Client: The target is an SRPBCC domain-containing protein from Planococcus sp. ISL-109.

Target sequence: MEVKNLKIGKTSEIILKRYRLTRILESWVEINTTVDKAWNALVDFESWTQWNSFIPVAKGELKVGNKMMIKVKSPGLKEMNFKPTVFEIEDGKKVVWGGGSLLIGYRGIHEFIIEYIDENLIRFKQIEKFEGPIVLFMNGMISKTAIGYVNMNEEFKKFLEKN

Starting minibinder: MSIRKIIKRLKNLAAKLIKRIDASDDGDDDDDNKEMIRSILKGMYDQADKLEKRQKKKGKEDDEDEELLLIILYALIMLLKYFFKNQ

In silico complex, binder last:
Amino acid sequence: MEVKNLKIGKTSEIILKRYRLTRILESWVEINTTVDKAWNALVDFESWTQWNSFIPVAKGELKVGNKMMIKVKSPGLKEMNFKPTVFEIEDGKKVVWGGGSLLIGYRGIHEFIIEYIDENLIRFKQIEKFEGPIVLFMNGMISKTAIGYVNMNEEFKKFLEKN
Amino acid sequence: MSIRKIIKRLKNLAAKLIKRIDASDDGDDDDDNKEMIRSILKGMYDQADKLEKRQKKKGKEDDEDEELLLIILYALIMLLKYFFKNQ
Repeated sequence: MEVKNLKIGKTSEIILKRYRLTRILESWVEINTTVDKAWNALVDFESWTQWNSFIPVAKGELKVGNKMMIKVKSPGLKEMNFKPTVFEIEDGKKVVWGGGSLLIGYRGIHEFIIEYIDENLIRFKQIEKFEGPIVLFMNGMISKTAIGYVNMNEEFKKFLEKN
Repeated sequence: MSIRKIIKRLKNLAAKLIKRIDASDDGDDDDDNKEMIRSILKGMYDQADKLEKRQKKKGKEDDEDEELLLIILYALIMLLKYFFKNQ
């Protein structure tokens, strides 16, 4: 397994893990806020249009099994529309959604994670796992998506620390 | 059929599928995977192109080139199944 720090952001960090037919982007940022404030802002999808340049639109009821509608704008790529299925919700901690299938040669799973550090300090993490043989042809797309994750993390930090 | 000829056919198929995506109507909100599929096909074309150039330069095959060719073929078959399933 190859691990590389991409050194893209100022306050957000991101690494790429590569092995076989798998790529994992792991990003994080520390935010001076509470778990409750971070969680409430994260799941308030209407607010994303105010701060989130990477995922400017997210719609749908956040419930396990539901399909969401999201628009993803990675720097250097055209805007893409996805309808991920919600796989997991842990209130105040985690949202997991994704799409595709290993049967069709590609599956993508995205995790949003809030980790408690201290009363007024949390770590916000975004992890995306790209799986399947098609992933070998997505290196350029993944590199540009990594920039989007860093931008979103830093924008979320600014949004939460200003409010 | 030679490996070089197979690589050229895979390049041409990827390019043809990109053309079909570019020629389709772009006003439909339910074409939510078009840009992703296009980007993947571009990646396949680029990998096949690199493989073709490596074959011309060396003049002989190696096991890593053959394995990559099989992965490209598998990936194209999976994309074709996905593309036609959603018509």

Consultant: All structures and binding effects here are computed estimates, untested by experiment.

Client: What happens with binder swaps Met44 to Tyr and Tyr74 to Leu?

Consultant: The candidate ranks lower. In the starting design, Met44 rests on the target's Phe137 and Tyr74 on its Pro133. The pair leaves no reliable docking arrangement, so either swap could be responsible.

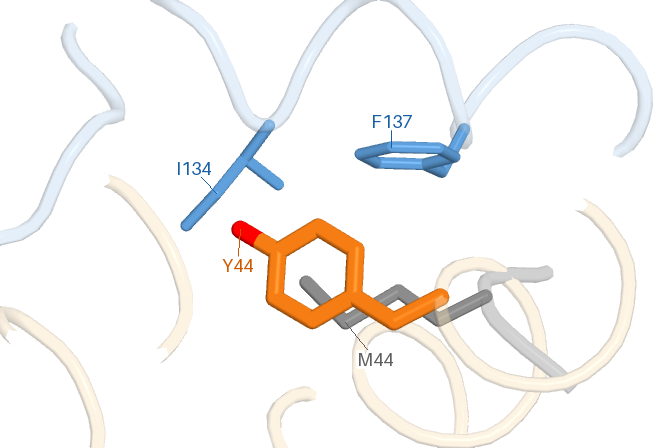
Binder Met44 to Tyr near target Ile134 and Phe137, with the old side chain gray, the new one orange and target residues blue. Only one of the repeated predictions is pictured each time, with dashes for its possible hydrogen bonds; the discussion ignores those that don't recur across predictions.

Client: And Asp29 to Asn with Met78 to Arg?

Consultant: The ranking is essentially unchanged. Arg78 keeps methionine's contact with target Ile104, plausibly through its long hydrocarbon stem, and adds a hydrogen bond to the target's Leu103 backbone. Loop residue 29 loses a faint contact with target Asn81.

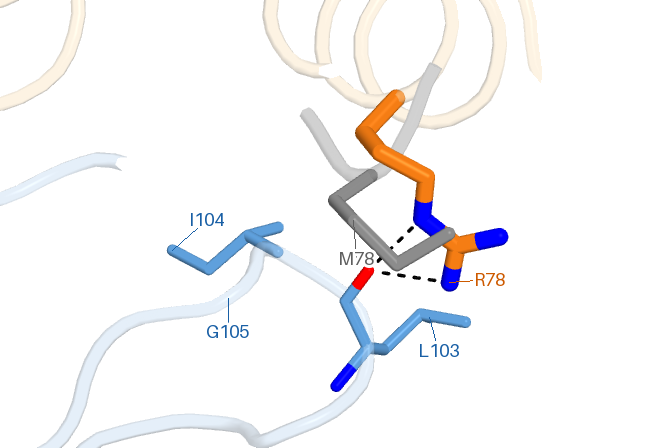
Binder Met78 to Arg beside target Leu103, Ile104 and Gly105.

Client: What about Met36 to Asp with Met44 to Ile?

Consultant: The calculation disfavors them, and the binder's placement becomes uncertain. Met36 normally nestles against target Phe82, Tyr106 and Met141. Burying a charged aspartate there is probably costly, though the swap beside target Phe137 is not assessed separately.

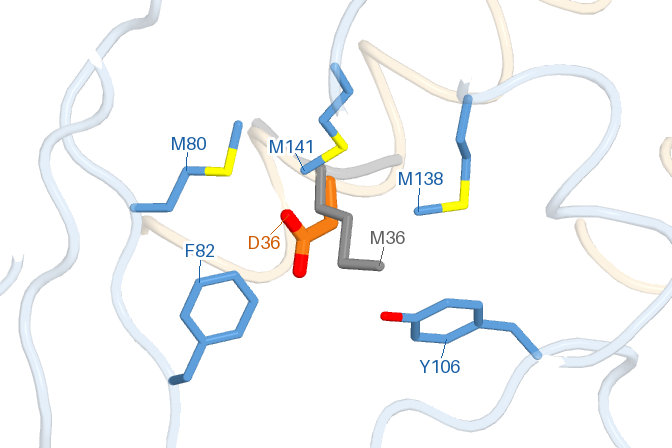
Binder Met36 to Asp, overlaid on the baseline pose, among target Met80, Phe82, Tyr106, Met138 and Met141.

Client: Asp30 to His and Asn33 to Val?

Consultant: This candidate underperforms in silico, with no dependable binding position. Asp30 has no stable target contact in the baseline, and Asn33, on helix 2, only grazes target Asn81 and Phe82. Such light contacts don't explain the loss.

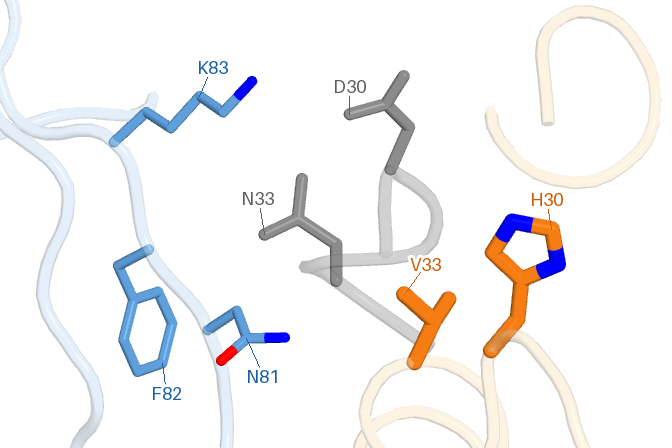
Binder Asn33 to Val and Asp30 to His near target Asn81, Phe82 and Lys83.

Client: How do Ile71 to Val and Met78 to Leu fare on helix 3?

Consultant: They rank about level with the baseline. The shorter Val71 keeps target Phe137 but loses Leu136, while Leu78 adds target Leu103 to its Ile104 contact. The hydrophobic loss and gain may cancel.

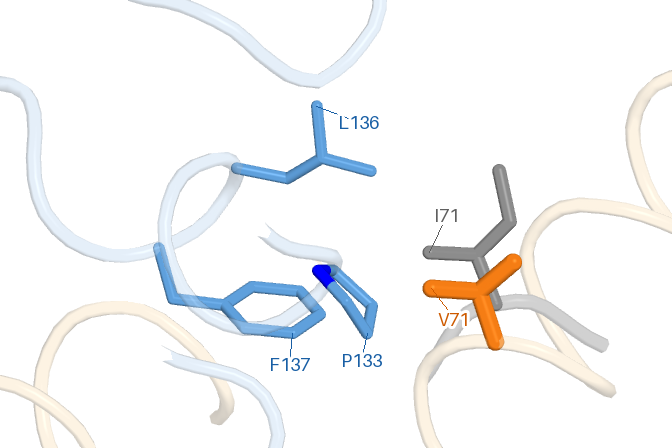
Binder Ile71 to Val beside target Pro133, Leu136 and Phe137.

Client: Suppose Ile71 goes to Phe and Tyr82 to His.

Consultant: That is predicted to stabilize the complex, and it becomes the baseline. Where isoleucine touches target Leu136 and Phe137, the larger ring spans Leu21, Pro133 and Leu136. His82 meets target Ile104, whereas tyrosine has no lasting partner. Broader coverage of these nonpolar residues may help, through either swap or both.

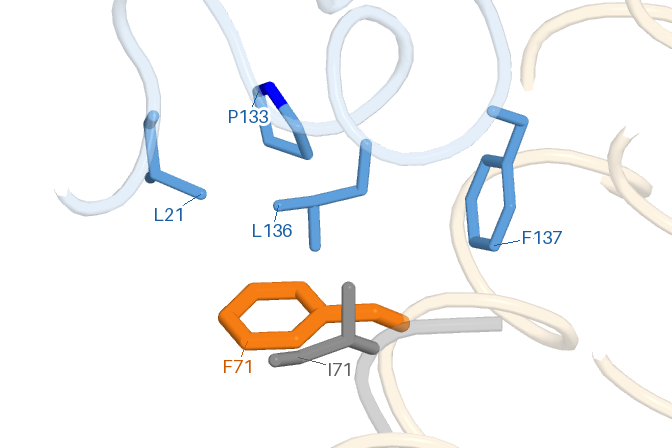
Binder Ile71 to Phe among target Leu21, Pro133, Leu136 and Phe137.

Client: What comes of Met44 to Lys with Ile72 to Ser?

Consultant: Binding is predicted to diminish sharply, and no trustworthy pose remains. Both original side chains lie against target Phe137. Substituting a charged residue and a small polar one likely strips that ring of its nonpolar cover.

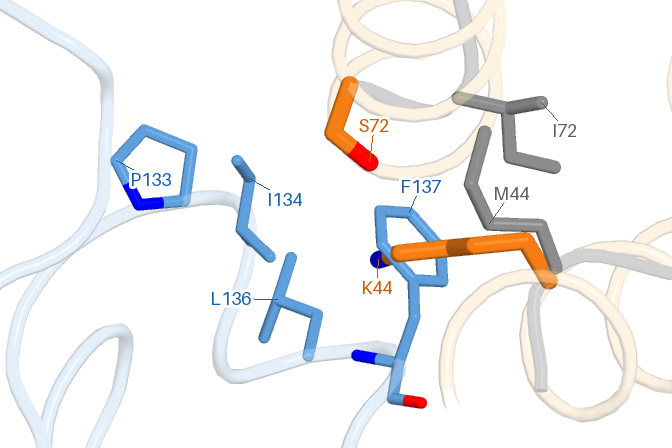
Binder Met44 to Lys and Ile72 to Ser, overlaid on the baseline pose, near target Pro133, Ile134, Leu136 and Phe137.

Client: Asp31 to Glu and Leu79 to Phe?

Consultant: The pair ranks lower. Phe79 presses on target Ile134, which leucine only brushes, and loop residue 31 loses its slight contact with target Asn81. Binder Glu35 also gains contact with target Leu77 and a hydrogen bond to the Lys78 backbone. These mostly added contacts don't account for the decline.

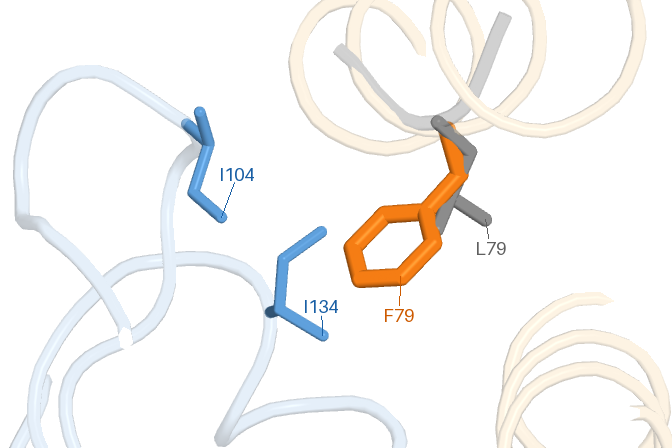
Binder Leu79 to Phe near target Ile104 and Ile134.

Client: And Asp30 to Gln with Glu67 to Asp?

Consultant: They are predicted to destabilize the complex. Glu67, on helix 3, forms a salt bridge with target Arg20 that the shorter aspartate loses, a plausible cause. Residue 30 also stops skimming target Lys83, while binder Asp32 picks up target Met80.

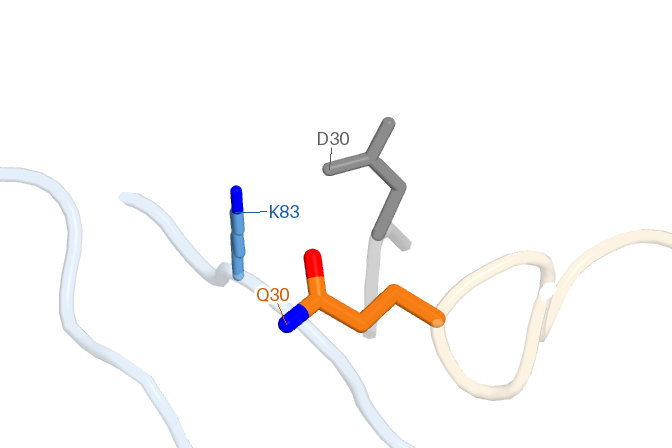
Binder Asp30 to Gln near target Lys83.

Client: What do Ser39 to Asn and Gln47 to Glu do on helix 2?

Consultant: This candidate outperforms the baseline in silico and replaces it. Residue 39 still touches target Met141, residue 47 still touches target Phe137, and binder His82 loses target Ile104. The contacts offer no clear reason for the gain.

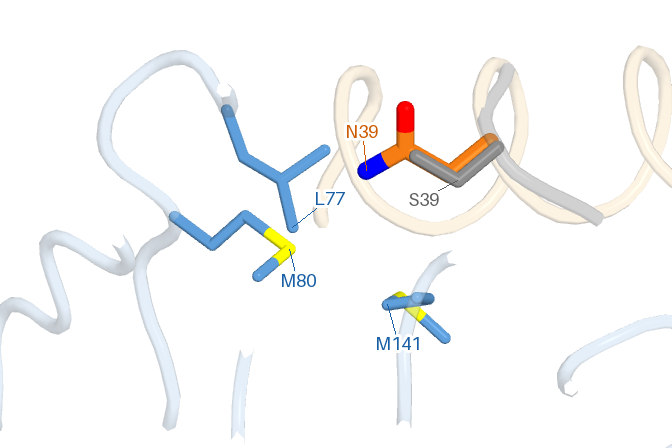
Binder Ser39 to Asn near target Leu77, Met80 and Met141.

Client: Met1 to Ser together with Met44 to Ile?

Consultant: The calculation strongly favors them, so both carry forward. Residue 1 has no steady hold on the target in either form. Ile44 stays on target Phe137, and binder Tyr74 gains target Gly105. A compact, branched hydrophobe may fit that ring better than flexible methionine, though its effect isn't isolated. This also suggests that Asp36 was the liability in the earlier Ile44 candidate.

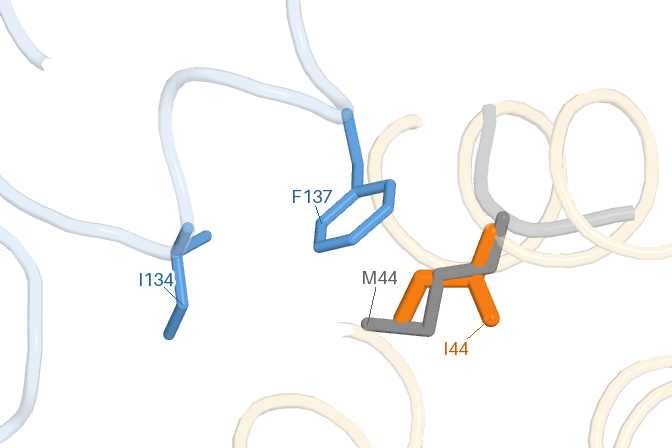
Binder Met44 to Ile beside target Ile134 and Phe137.

Client: How about Asn39 to Val and Ile72 to Trp?

Consultant: The candidate ranks far lower and has no convincing docked pose. In the baseline, Asn39 meets target Met141 and Ile72 meets target Phe137. Tryptophan may be too bulky where several side chains share one ring, but Val39 could contribute too.

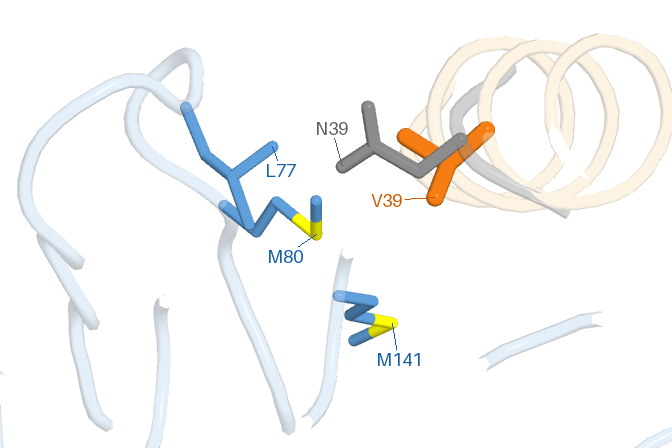
Binder Asn39 to Val near target Leu77, Met80 and Met141.

Client: What of Met36 to Trp, Gln55 to Leu and Ala75 to Ser?

Consultant: Together they are predicted to boost binding, making this the baseline. Trp36 retains target Phe82, Tyr106 and Met141 and adds Met80, suggesting that its broad ring fills this hydrophobic patch more fully. Ser75 keeps alanine's contact with target Phe137, and residue 55 stays off the interface. Binder Ile40 also gains target Met141, and binder Leu79 settles onto target Ile134. No single swap can take the credit.

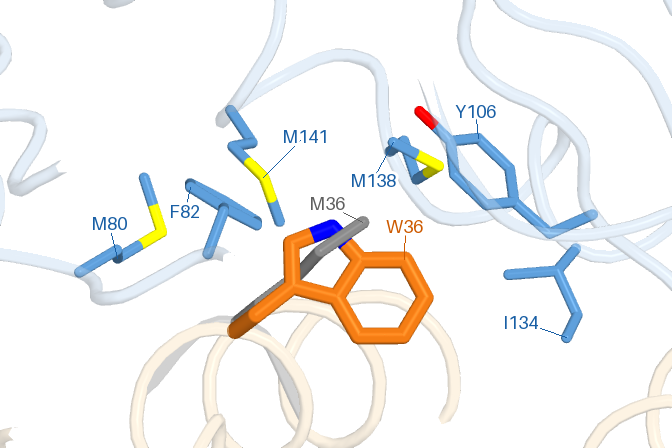
Binder Met36 to Trp among target Met80, Phe82, Tyr106, Ile134, Met138 and Met141.

Client: Asp29 to Val, Asn33 to Leu and Phe83 to Tyr?

Consultant: These underperform badly in silico, leaving the binding position unresolved. In the baseline, Asp29 and Asn33 lightly touch target Asn81, and Phe83 leans on target Ile104. Hydrophobic residues may be ill suited to the polar edge around Asn81.

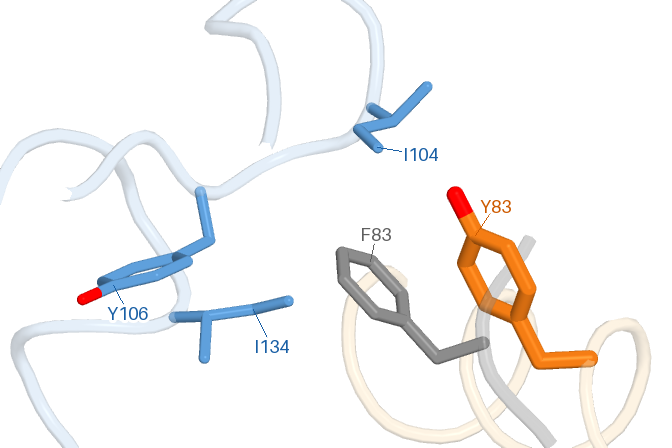
Binder Phe83 to Tyr, overlaid on the baseline pose, near target Ile104, Tyr106 and Ile134.

Client: And Glu64 to Asp with Phe83 to Tyr?

Consultant: The calculation sees little difference, so the baseline stays. Residue 64 has no steady target partner either way, and Tyr83 keeps the contact with target Ile104. The added hydroxyl seems tolerated, which points to Val29, Leu33 or both in the previous candidate's drop.

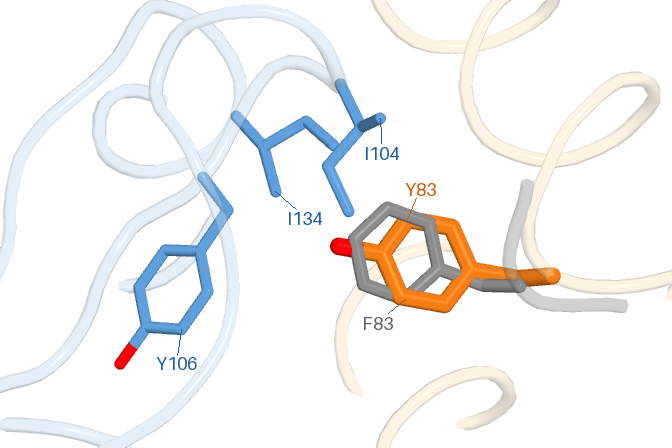
Binder Phe83 to Tyr beside target Ile104, Tyr106 and Ile134.

Client: Which design comes out best overall?

Consultant: The one carrying Ser1, Trp36, Asn39, Ile44, Glu47, Leu55, Phe71, Ser75 and His82. It ranks far higher than the start, and its interface is confidently predicted.

Final sequence: SSIRKIIKRLKNLAAKLIKRIDASDDGDDDDDNKEWIRNILKGIYDEADKLEKRLKKKGKEDDEDEELLLFILYSLIMLLKHFFKNQ

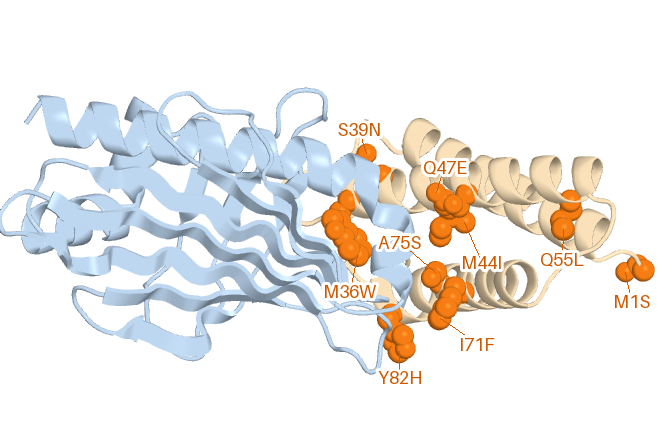
The whole final complex, with the target pale blue, the binder pale orange and side chains that differ from the start as orange spheres.

Client: So what does this target want from a binder?

Consultant: The predictions favor a largely hydrophobic face on helices 2 and 3. Target Phe137 is the hub, surrounded by binder Ile44, Glu47, Leu68, Phe71, Ile72 and Ser75. Medium-sized aliphatic side chains suit 44 and 72, while 47 and 75 accept polar ones.

Large aromatics appear in the favored candidates at two binder positions: Trp36, against target Met80, Phe82, Tyr106 and Met141, and Phe71, reaching target Leu21, Pro133 and Leu136. Binder Ile40 and Leu79 cover target Ile134, and Tyr74 sits on target Gly105 and Pro133. Around target Ile104, binder positions 78, 82 and 83 look more permissive. At the rim, binder Asp31 forms a salt bridge with target Lys83.

The calculation disfavors candidates with charge at binder 36 or 44, Tyr at 44, Ser or Trp at 72, a shortened Glu67, or a hydrophobic residue at 33. Each of these comes with other swaps, so the cautions remain inferences.